# Designing a Minibinder for a Histidine Phosphatase Family Protein

Our target was a histidine phosphatase family protein from a Lachnospiraceae bacterium.

Target sequence: MTTFYFVRHGEPDYASVGSWNEIPFGKEFAGLSEAGVRQITESAEKLEAYSPEIIISSPYTRAMHGAAIMSARLKIPVFVEKDLHEWDSDRTHTIRDTDELFRLCNEFDACGGVYPDGAEKNWESREMVRRRVCRVLERYLEYERVVVSGHAIMMQTVTGQNIPFQYGEIVPRTFPFETV

Starting binder: MKKPMSAKQLKEARAIVKNVIRRHKDESKETLKLMLFGIFLYLMYILDTDASPDETKKAIDEALKEVLK

Here is the predicted structure of the unmutated complex.
């Protein structure tokens, strides 16, 4: 029986990466702000009580930065899993126009993350995110207690809570999760 | 076979890496290495490029040495 401790990354420092409009998305390379570092340090302190065995992390810099902080404090290893990345507004990774990317975000929200009429969109559906994240988690069921350094939308899809998680918030879930 | 990064992509990737290292130079070397590993893994994914784990680790070590002294 495996309990996953999902941790939303701390506050990112997006100012450090400049424009989003070049390759391959400056914001995904932002580390944590000073407040973000404090938030994750507090999360790591709370996690000590659970004696977690490993950390698995999204490759995004803000998640890896948090994972590294937690790893150092908890003295447990980090494994990077590309499929733990946040929801993608553009699955092709080709759109550079910020206004168009915002329109895709707005469409996702308006559709509740479900493809209308079943037609595929550029943005990831919530079901797509849930599937790729669960596929990763299923490879770690030999562990009893696993920290997941992740993101708000990916956490919503696997925890069943459609809420705006706070930076550094810890959400424990024992696998298998309740079905959607 | 996956295609290599263009010269423009390489220039931008190096700038991102240098910025992250300088911005977070007060972090431990171990923290910086993990952050850079995530960056390279994600770059290889979105750019559909390929590098061995050993090449990635070596590139990370060289970037840290160059920027941090």
């Amino acid at each position: 029986m495996t309990t996953f401790y999902f941790v939303r990354h701390g506050e990112p420092d997006y100012a450090s990466v400049g424009s989003w409009n070049e390759i391959p998305f400056g914001k995904e390379f932002a580390g944590l702000s000073e407040a973000g570092v404090r938030q994750i340090t507090e999360s790591a302190e709370k996690l000590e009580a659970y004696s977690p065995e490993i950390i698995i992390s999204s490759p995004y810099t803000r998640a890896m930065h948090g994972a590294a902080i937690m790893s150092a404090r908890l003295k447990i290893p980090v494994f990077v899993e590309k499929d733990l990345h946040e929801w993608d507004s553009d699955r092709t990774h080709t759109i550079r126009d910020t206004d168009e990317l915002f329109r895709l975000c707005n469409e996702f929200d308006a559709c509740g993350g479900v493809y209308p009429d079943g037609a595929e969109k550029n943005w990831e559906s919530r079901e797509m995110v849930r599937r790729r994240v669960c596929r990763v988690l299923e490879r770690y069921l030999e562990y009893e207690r696993v920290v997941v350094s992740g993101h708000a939308i990916m956490m919503q899809t696997v925890t069943g809570q459609n809420i705006p998680f706070q930076y550094g918030e810890i959400v424990p879930r024992t696998f298998p999760f309740e079905t959607v | 076979m996956k295609k290599p990064m263009s010269a423009k992509q390489l220039k931008e990737a190096r700038a991102i890496v240098k910025n992250v290292i300088r911005r977070h130079k007060d972090e431990s070397k171990e923290t910086l290495k993990l952050m850079l590993f995530g960056i390279f893994l994600y770059l290889m994914y979105i750019l559909d490029t390929d590098a061995s784990p050993d090449e990635t680790k070596k590139a990370i070590d060289e970037a840290l040495k160059e920027v941090l002294k």

Every structure and binding outcome here was predicted by computer rather than measured.

## 1. E27Y

We began in a binder loop, where Glu27 lay against the target's His65 and hydrogen-bonded to it. Tyrosine was expected to hurt badly. The candidate could not be placed reliably on the target, so no contacts explained the drop.

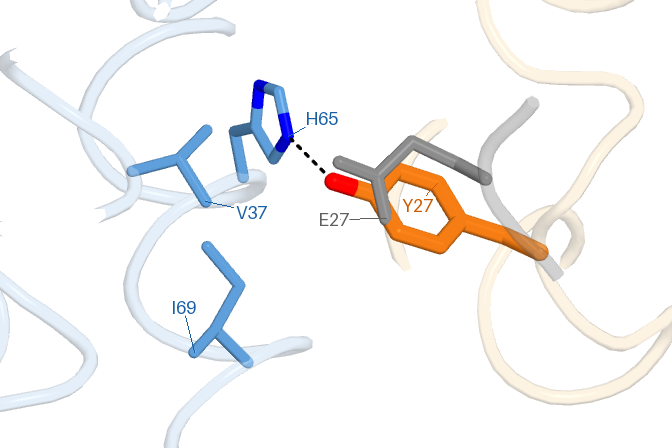
E27Y near target Val37, His65 and Ile69, with the old side chain gray, the new one orange and target residues blue. Each close-up shows one of several predicted models, with close polar atoms joined by dashes; the description keeps to bonds found in a majority of the models.

## 2. G38L/Y42R/L43I

On the binder's second helix, Gly38 grazed target Pro59 and Met64, and Leu43 met Phe29. Tyr42 touched the target's Glu28, Phe29, Pro59 and Tyr60, hydrogen-bonding to the last. Predicted binding was sharply reduced. No dependable arrangement emerged. Added bulk or charge may have disturbed this largely nonpolar patch, but the mutations could not be judged separately.

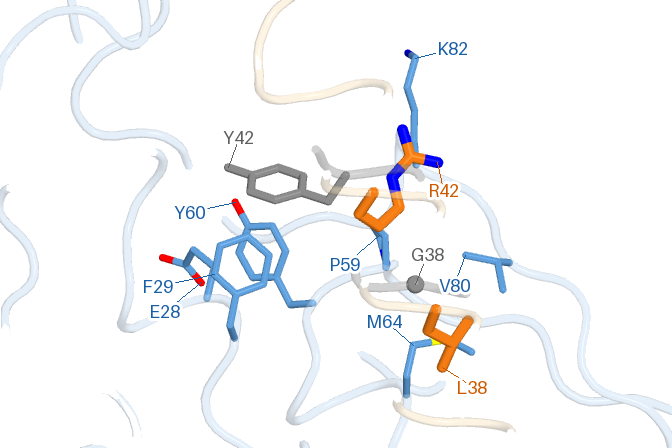
Y42R and G38L, overlaid on the earlier pose, near target Phe29, Pro59, Tyr60 and Met64.

## 3. N19T/R23N/G38F

On the binder's first helix, Asn19 hydrogen-bonded to the backbone of target Ser16, while Arg23 touched Ser16 and formed a salt bridge with target Asp13. Gly38 was again involved. This candidate was expected to be a much weaker binder, and its placement was uncertain. Both Gly38 replacements had added bulk, suggesting limited room, though neither came alone.

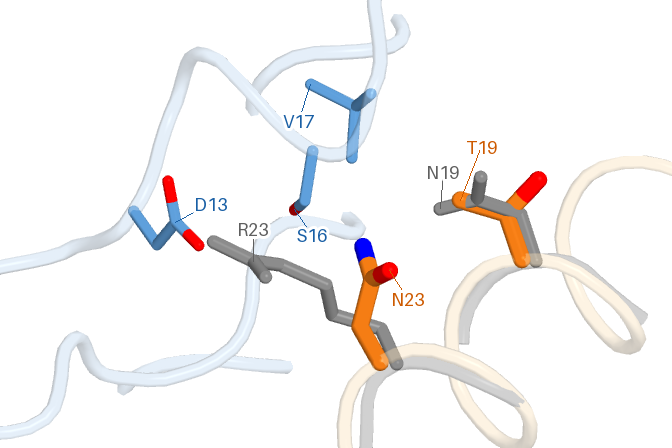
R23N and N19T, overlaid on the earlier pose, near target Asp13, Ser16 and Val17.

## 4. Y45L

Tyr45, on the binder's second helix, rested against target Lys82 and His93. With leucine, predicted binding fell steeply, and no trustworthy pose remained. Perhaps these polar neighbors preferred an aromatic ring with a hydroxyl to a purely greasy side chain.

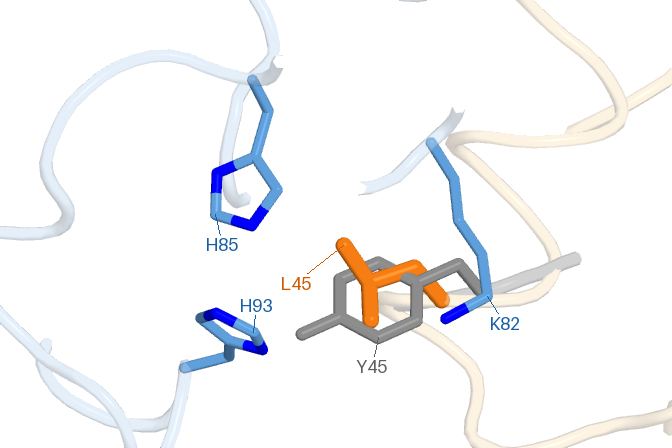
Y45L beside target Lys82, His85 and His93.

## 5. T31L

Earlier in that helix, binder Thr31 touched target Ala68. The mutation was expected to hurt. The binder adopted a different pose, with Leu31 against target Phe25 and Lys82, so the larger side chain may have fitted the original site poorly.

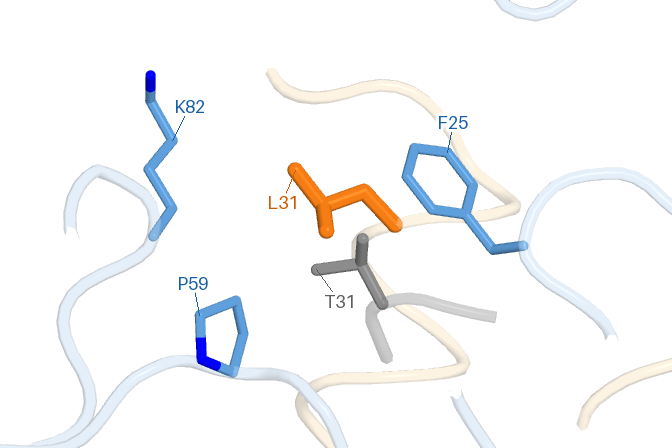
T31L near target Phe25, Pro59 and Lys82, with the old binder overlaid on the new pose.

## 6. L34I/Y42T

Binder Leu34 contacted the target's Met64, Ala68 and Val78, and Tyr42 occupied the patch around target Phe29 and Tyr60. Predicted binding was improved, making this the best design so far.

Ile34 kept Ala68, while Thr42 retained Phe29 and Tyr60 and hydrogen-bonded to the backbone of target Pro59. Binder Tyr45 also gained hydrogen bonds to target His85 and Asp88. A smaller residue at 42 may have let the helix settle closer, although the credit belonged to the pair.

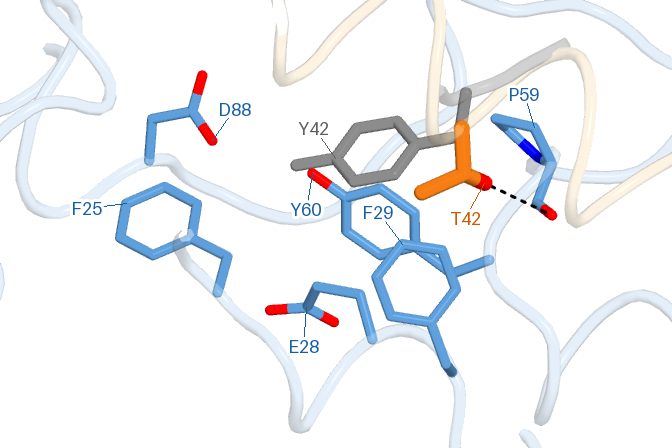
Y42T among target Glu28, Phe29, Pro59 and Tyr60.

## 7. L43K

Binder Leu43 now nestled against target Ile23 and Phe29. Lysine was expected to hurt severely. It found no steady partner, the pose shifted, and binder Lys8 and Glu12 lost contacts with the target's Asn21–Glu22 stretch. A charged group probably suited this hydrophobic spot poorly.

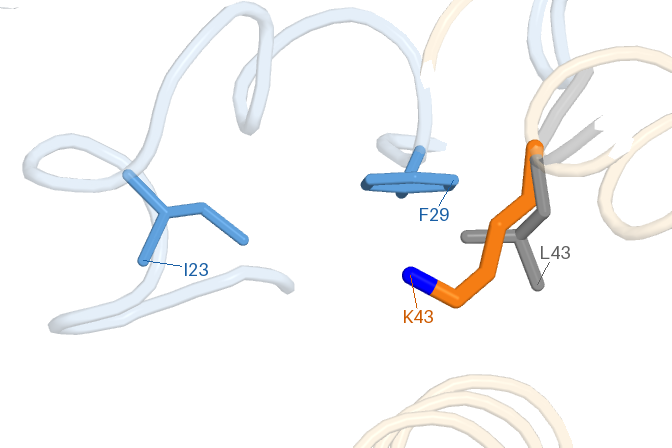
L43K beside target Ile23 and Phe29.

## 8. I16W/L47M

Ile16, on the binder's first helix, touched target Trp20, Ile23 and Phe29, while binder Leu47 also met Ile23. The pair was expected to make a far weaker binder. Trp16 reached target Val17 and Gly26 but lost Ile23, Met47 made no lasting contact, and the same Lys8 and Glu12 contacts disappeared. Uncovering Ile23 was a plausible cause.

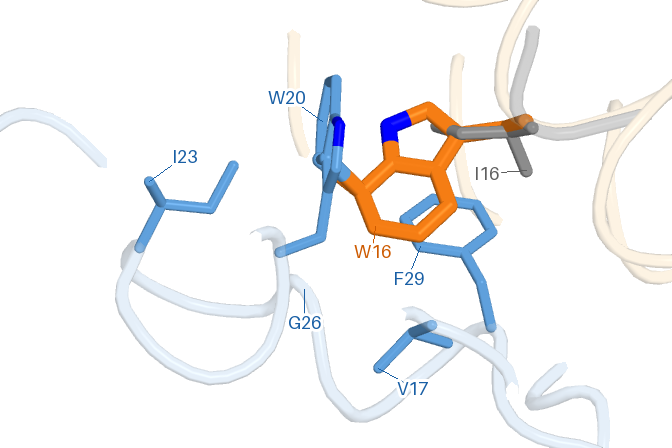
I16W among target Val17, Trp20, Ile23, Gly26 and Phe29.

## 9. R23K/I46V/L47A

This candidate shortened three binder side chains: Arg23, paired with target Asp13; Ile46, against target Pro24 and Phe25; and Leu47, against target Ile23. Predicted binding was greatly reduced.

Val46 kept its partners, but Lys23 lost the salt bridge and Ala47 lost Ile23. The Lys8 and Glu12 contacts vanished again, hinting that covering Ile23 helped hold the first helix against the target.

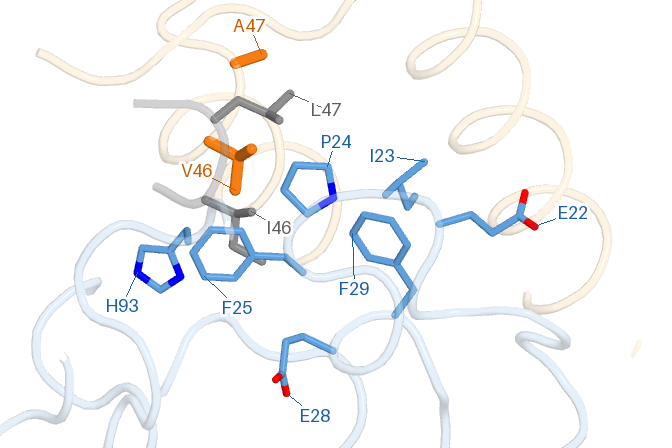
I46V and L47A near target Ile23, Pro24 and Phe25.

## 10. L41H

On the binder's second helix, Leu41 leaned on Val80, in a target strand. Histidine was expected to help, and the candidate became the best design so far. His41 kept Val80, while binder Tyr45 gained a hydrogen bond to target His93. The benefit may therefore have been indirect.

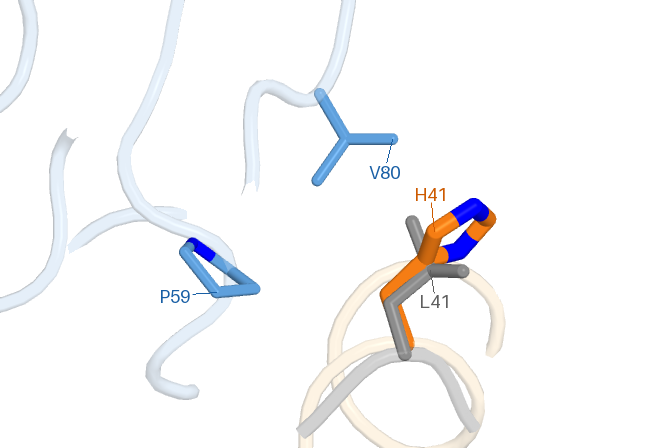
L41H near target Pro59 and Val80.

## 11. R23N/E27Y/I39V

Here the binder's Arg23 bridged to target Asp13, Glu27 hydrogen-bonded to target His65, and Ile39 touched target Phe29. This combination was expected to be a stronger binder and was carried forward.

Asn23 traded the salt bridge for a hydrogen bond to the target's Ser16 backbone, while Tyr27 and Val39 preserved their predecessors' contacts. Binder His24 and Thr31 actually lost contacts, so the gain had no obvious explanation. Notice that E27Y and R23N had both appeared in poorly rated candidates: their effects apparently depended on the surrounding sequence.

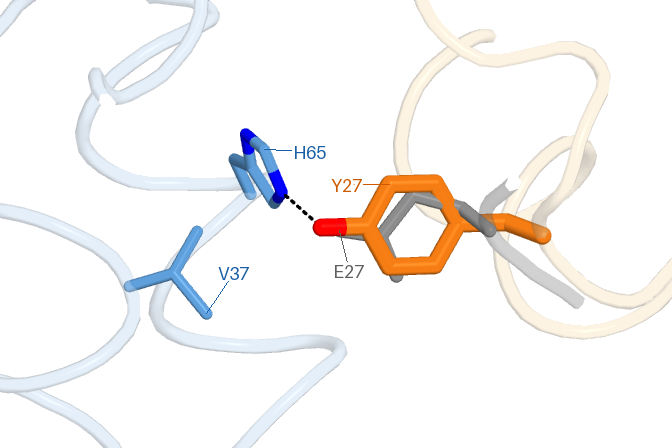
E27Y near target Val37 and His65.

## 12. T31Q/I46V

Binder Thr31 now only brushed target Ala68. Ile46 touched target Pro24, Phe25 and Phe29, and its backbone hydrogen-bonded to His93. Predicted binding was reduced. Gln31 reached target Ala72 and hydrogen-bonded to the Ala68 backbone, but Val46 retained only Phe25. Either mutation could have been responsible.

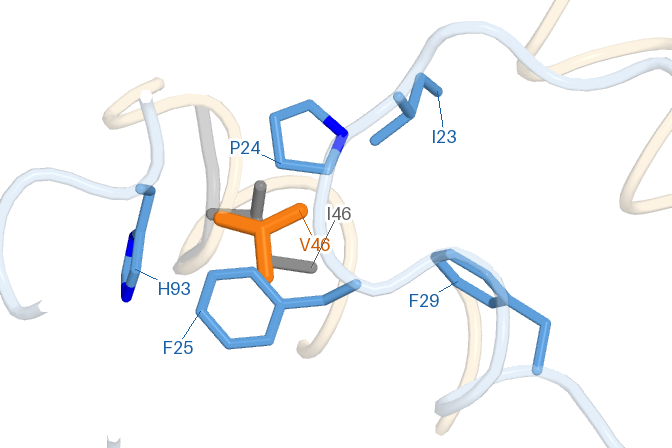
I46V near target Pro24, Phe25, Phe29 and His93.

## 13. T31Q/I46V/K65E

The same pair came with a charge reversal at Lys65, on the binder's third helix, which had no steady target partner. Together they were expected to hurt heavily, and no reliable complex emerged. Adding K65E evidently made matters worse, for reasons the contacts did not reveal.

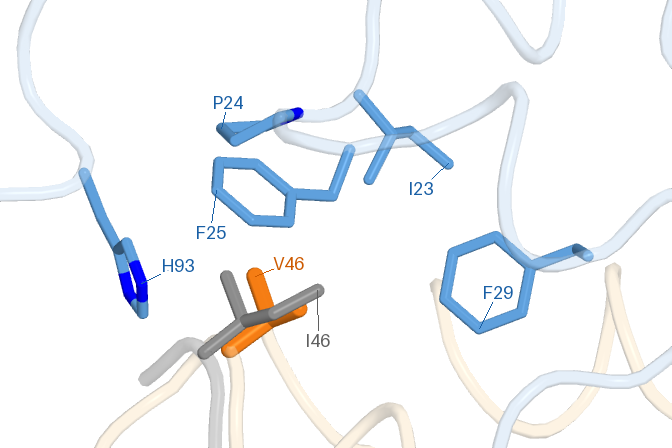
I46V beside target Pro24, Phe25, Phe29 and His93.

## 14. A15E/Y45L/I46V

Ala15, on the binder's first helix, skimmed target Trp20. Tyr45 touched target Lys82 and hydrogen-bonded to His85, Asp88 and His93, with Ile46 next door on Pro24, Phe25 and Phe29. A much weaker binder was predicted.

Glu15 still only skimmed Trp20. Leu45 touched target Tyr60 and both histidines but lost the hydrogen bonds, and Val46 kept only Phe25. Binder Lys2 also approached target Lys82, possibly adding repulsion.

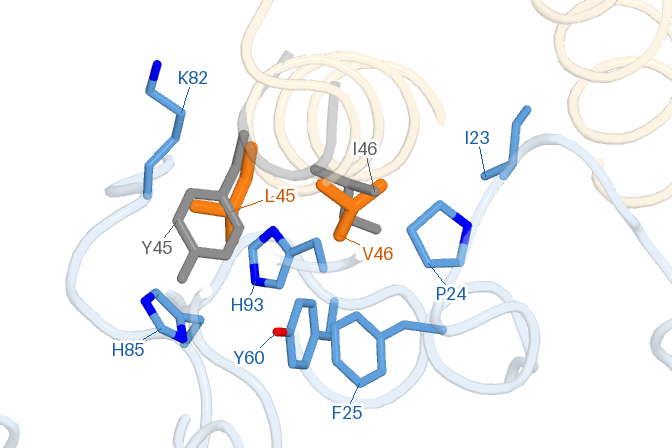
Y45L and I46V near target Phe25, Tyr60, His85 and His93.

## 15. Y45L/I46V

Next, binder Tyr45 and Ile46, with those same partners, were mutated without A15E. Predicted binding again dropped sharply, so the drop did not require Glu15. Leu45 made a backbone hydrogen bond to target His93 but had no hydroxyl for His85 or Asp88, and Val46 again held only Phe25. Losing the tyrosine probably mattered, as Y45L alone had suggested.

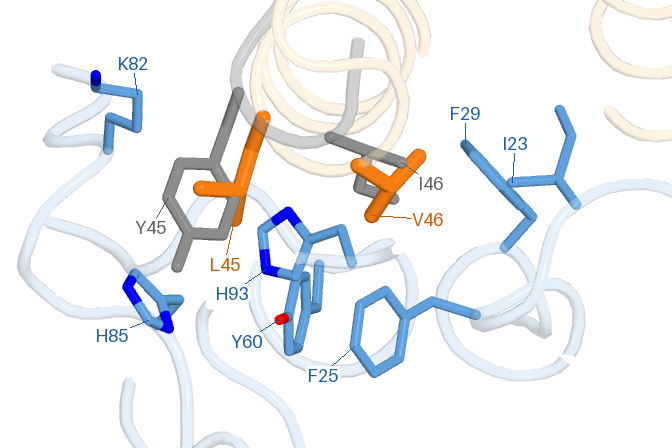
Y45L and I46V near target Phe25, Lys82, His85 and His93.

## 16. T31Q

Binder Thr31, at the edge of target Ala68, was changed to glutamine by itself. This was expected to hurt greatly, and the binder's position became uncertain. Like leucine, glutamine may have been too large here, though that did not explain the milder loss alongside I46V.

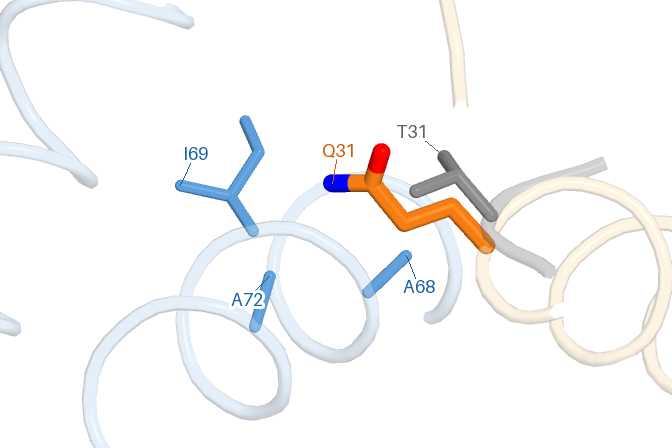
T31Q near target Ala68, Ile69 and Ala72.

## What the target wanted

Candidate 11 was the best overall, carrying R23N/E27Y/L34I/I39V/L41H/Y42T. It was expected to be a far stronger binder than the start, with a confidently modelled interface.

Final binder: MKKPMSAKQLKEARAIVKNVIRNHKDYSKETLKIMLFGVFHTLMYILDTDASPDETKKAIDEALKEVLK

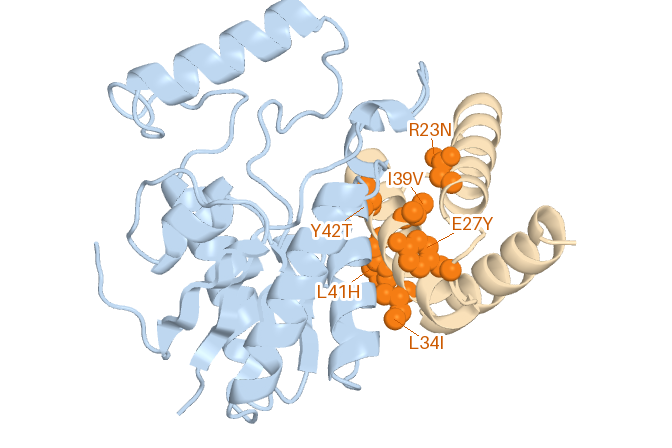
The final complex, with the target pale blue, the binder pale orange and the changed side chains as orange spheres.

The predictions favored hydrophobic cover for the target's Ile23, Pro24, Phe25 and Phe29, supplied by binder Ile16, Val39, Leu43, Ile46 and Leu47. Beside it, they favored tyrosine at binder position 45, hydrogen-bonding to target His85, Asp88 and His93, and histidine at 41, against target Val80. Small, polar Thr42, introduced with Ile34, reached the target's Pro59 backbone.

Around the edges, binder Glu12 held the target backbone from Asn21 to Ile23. Asn23 and Tyr27 offered hydrogen bonds to target Ser16 and His65, but were favored only in combination with Val39 on the improved design.

The predictions argued against lysine at binder position 43, leucine at 45, and leucine or glutamine at 31. More tentatively, since these mutations never came alone, they disfavored bulk at 16 or 38, trimming Ile46 and replacing Leu47.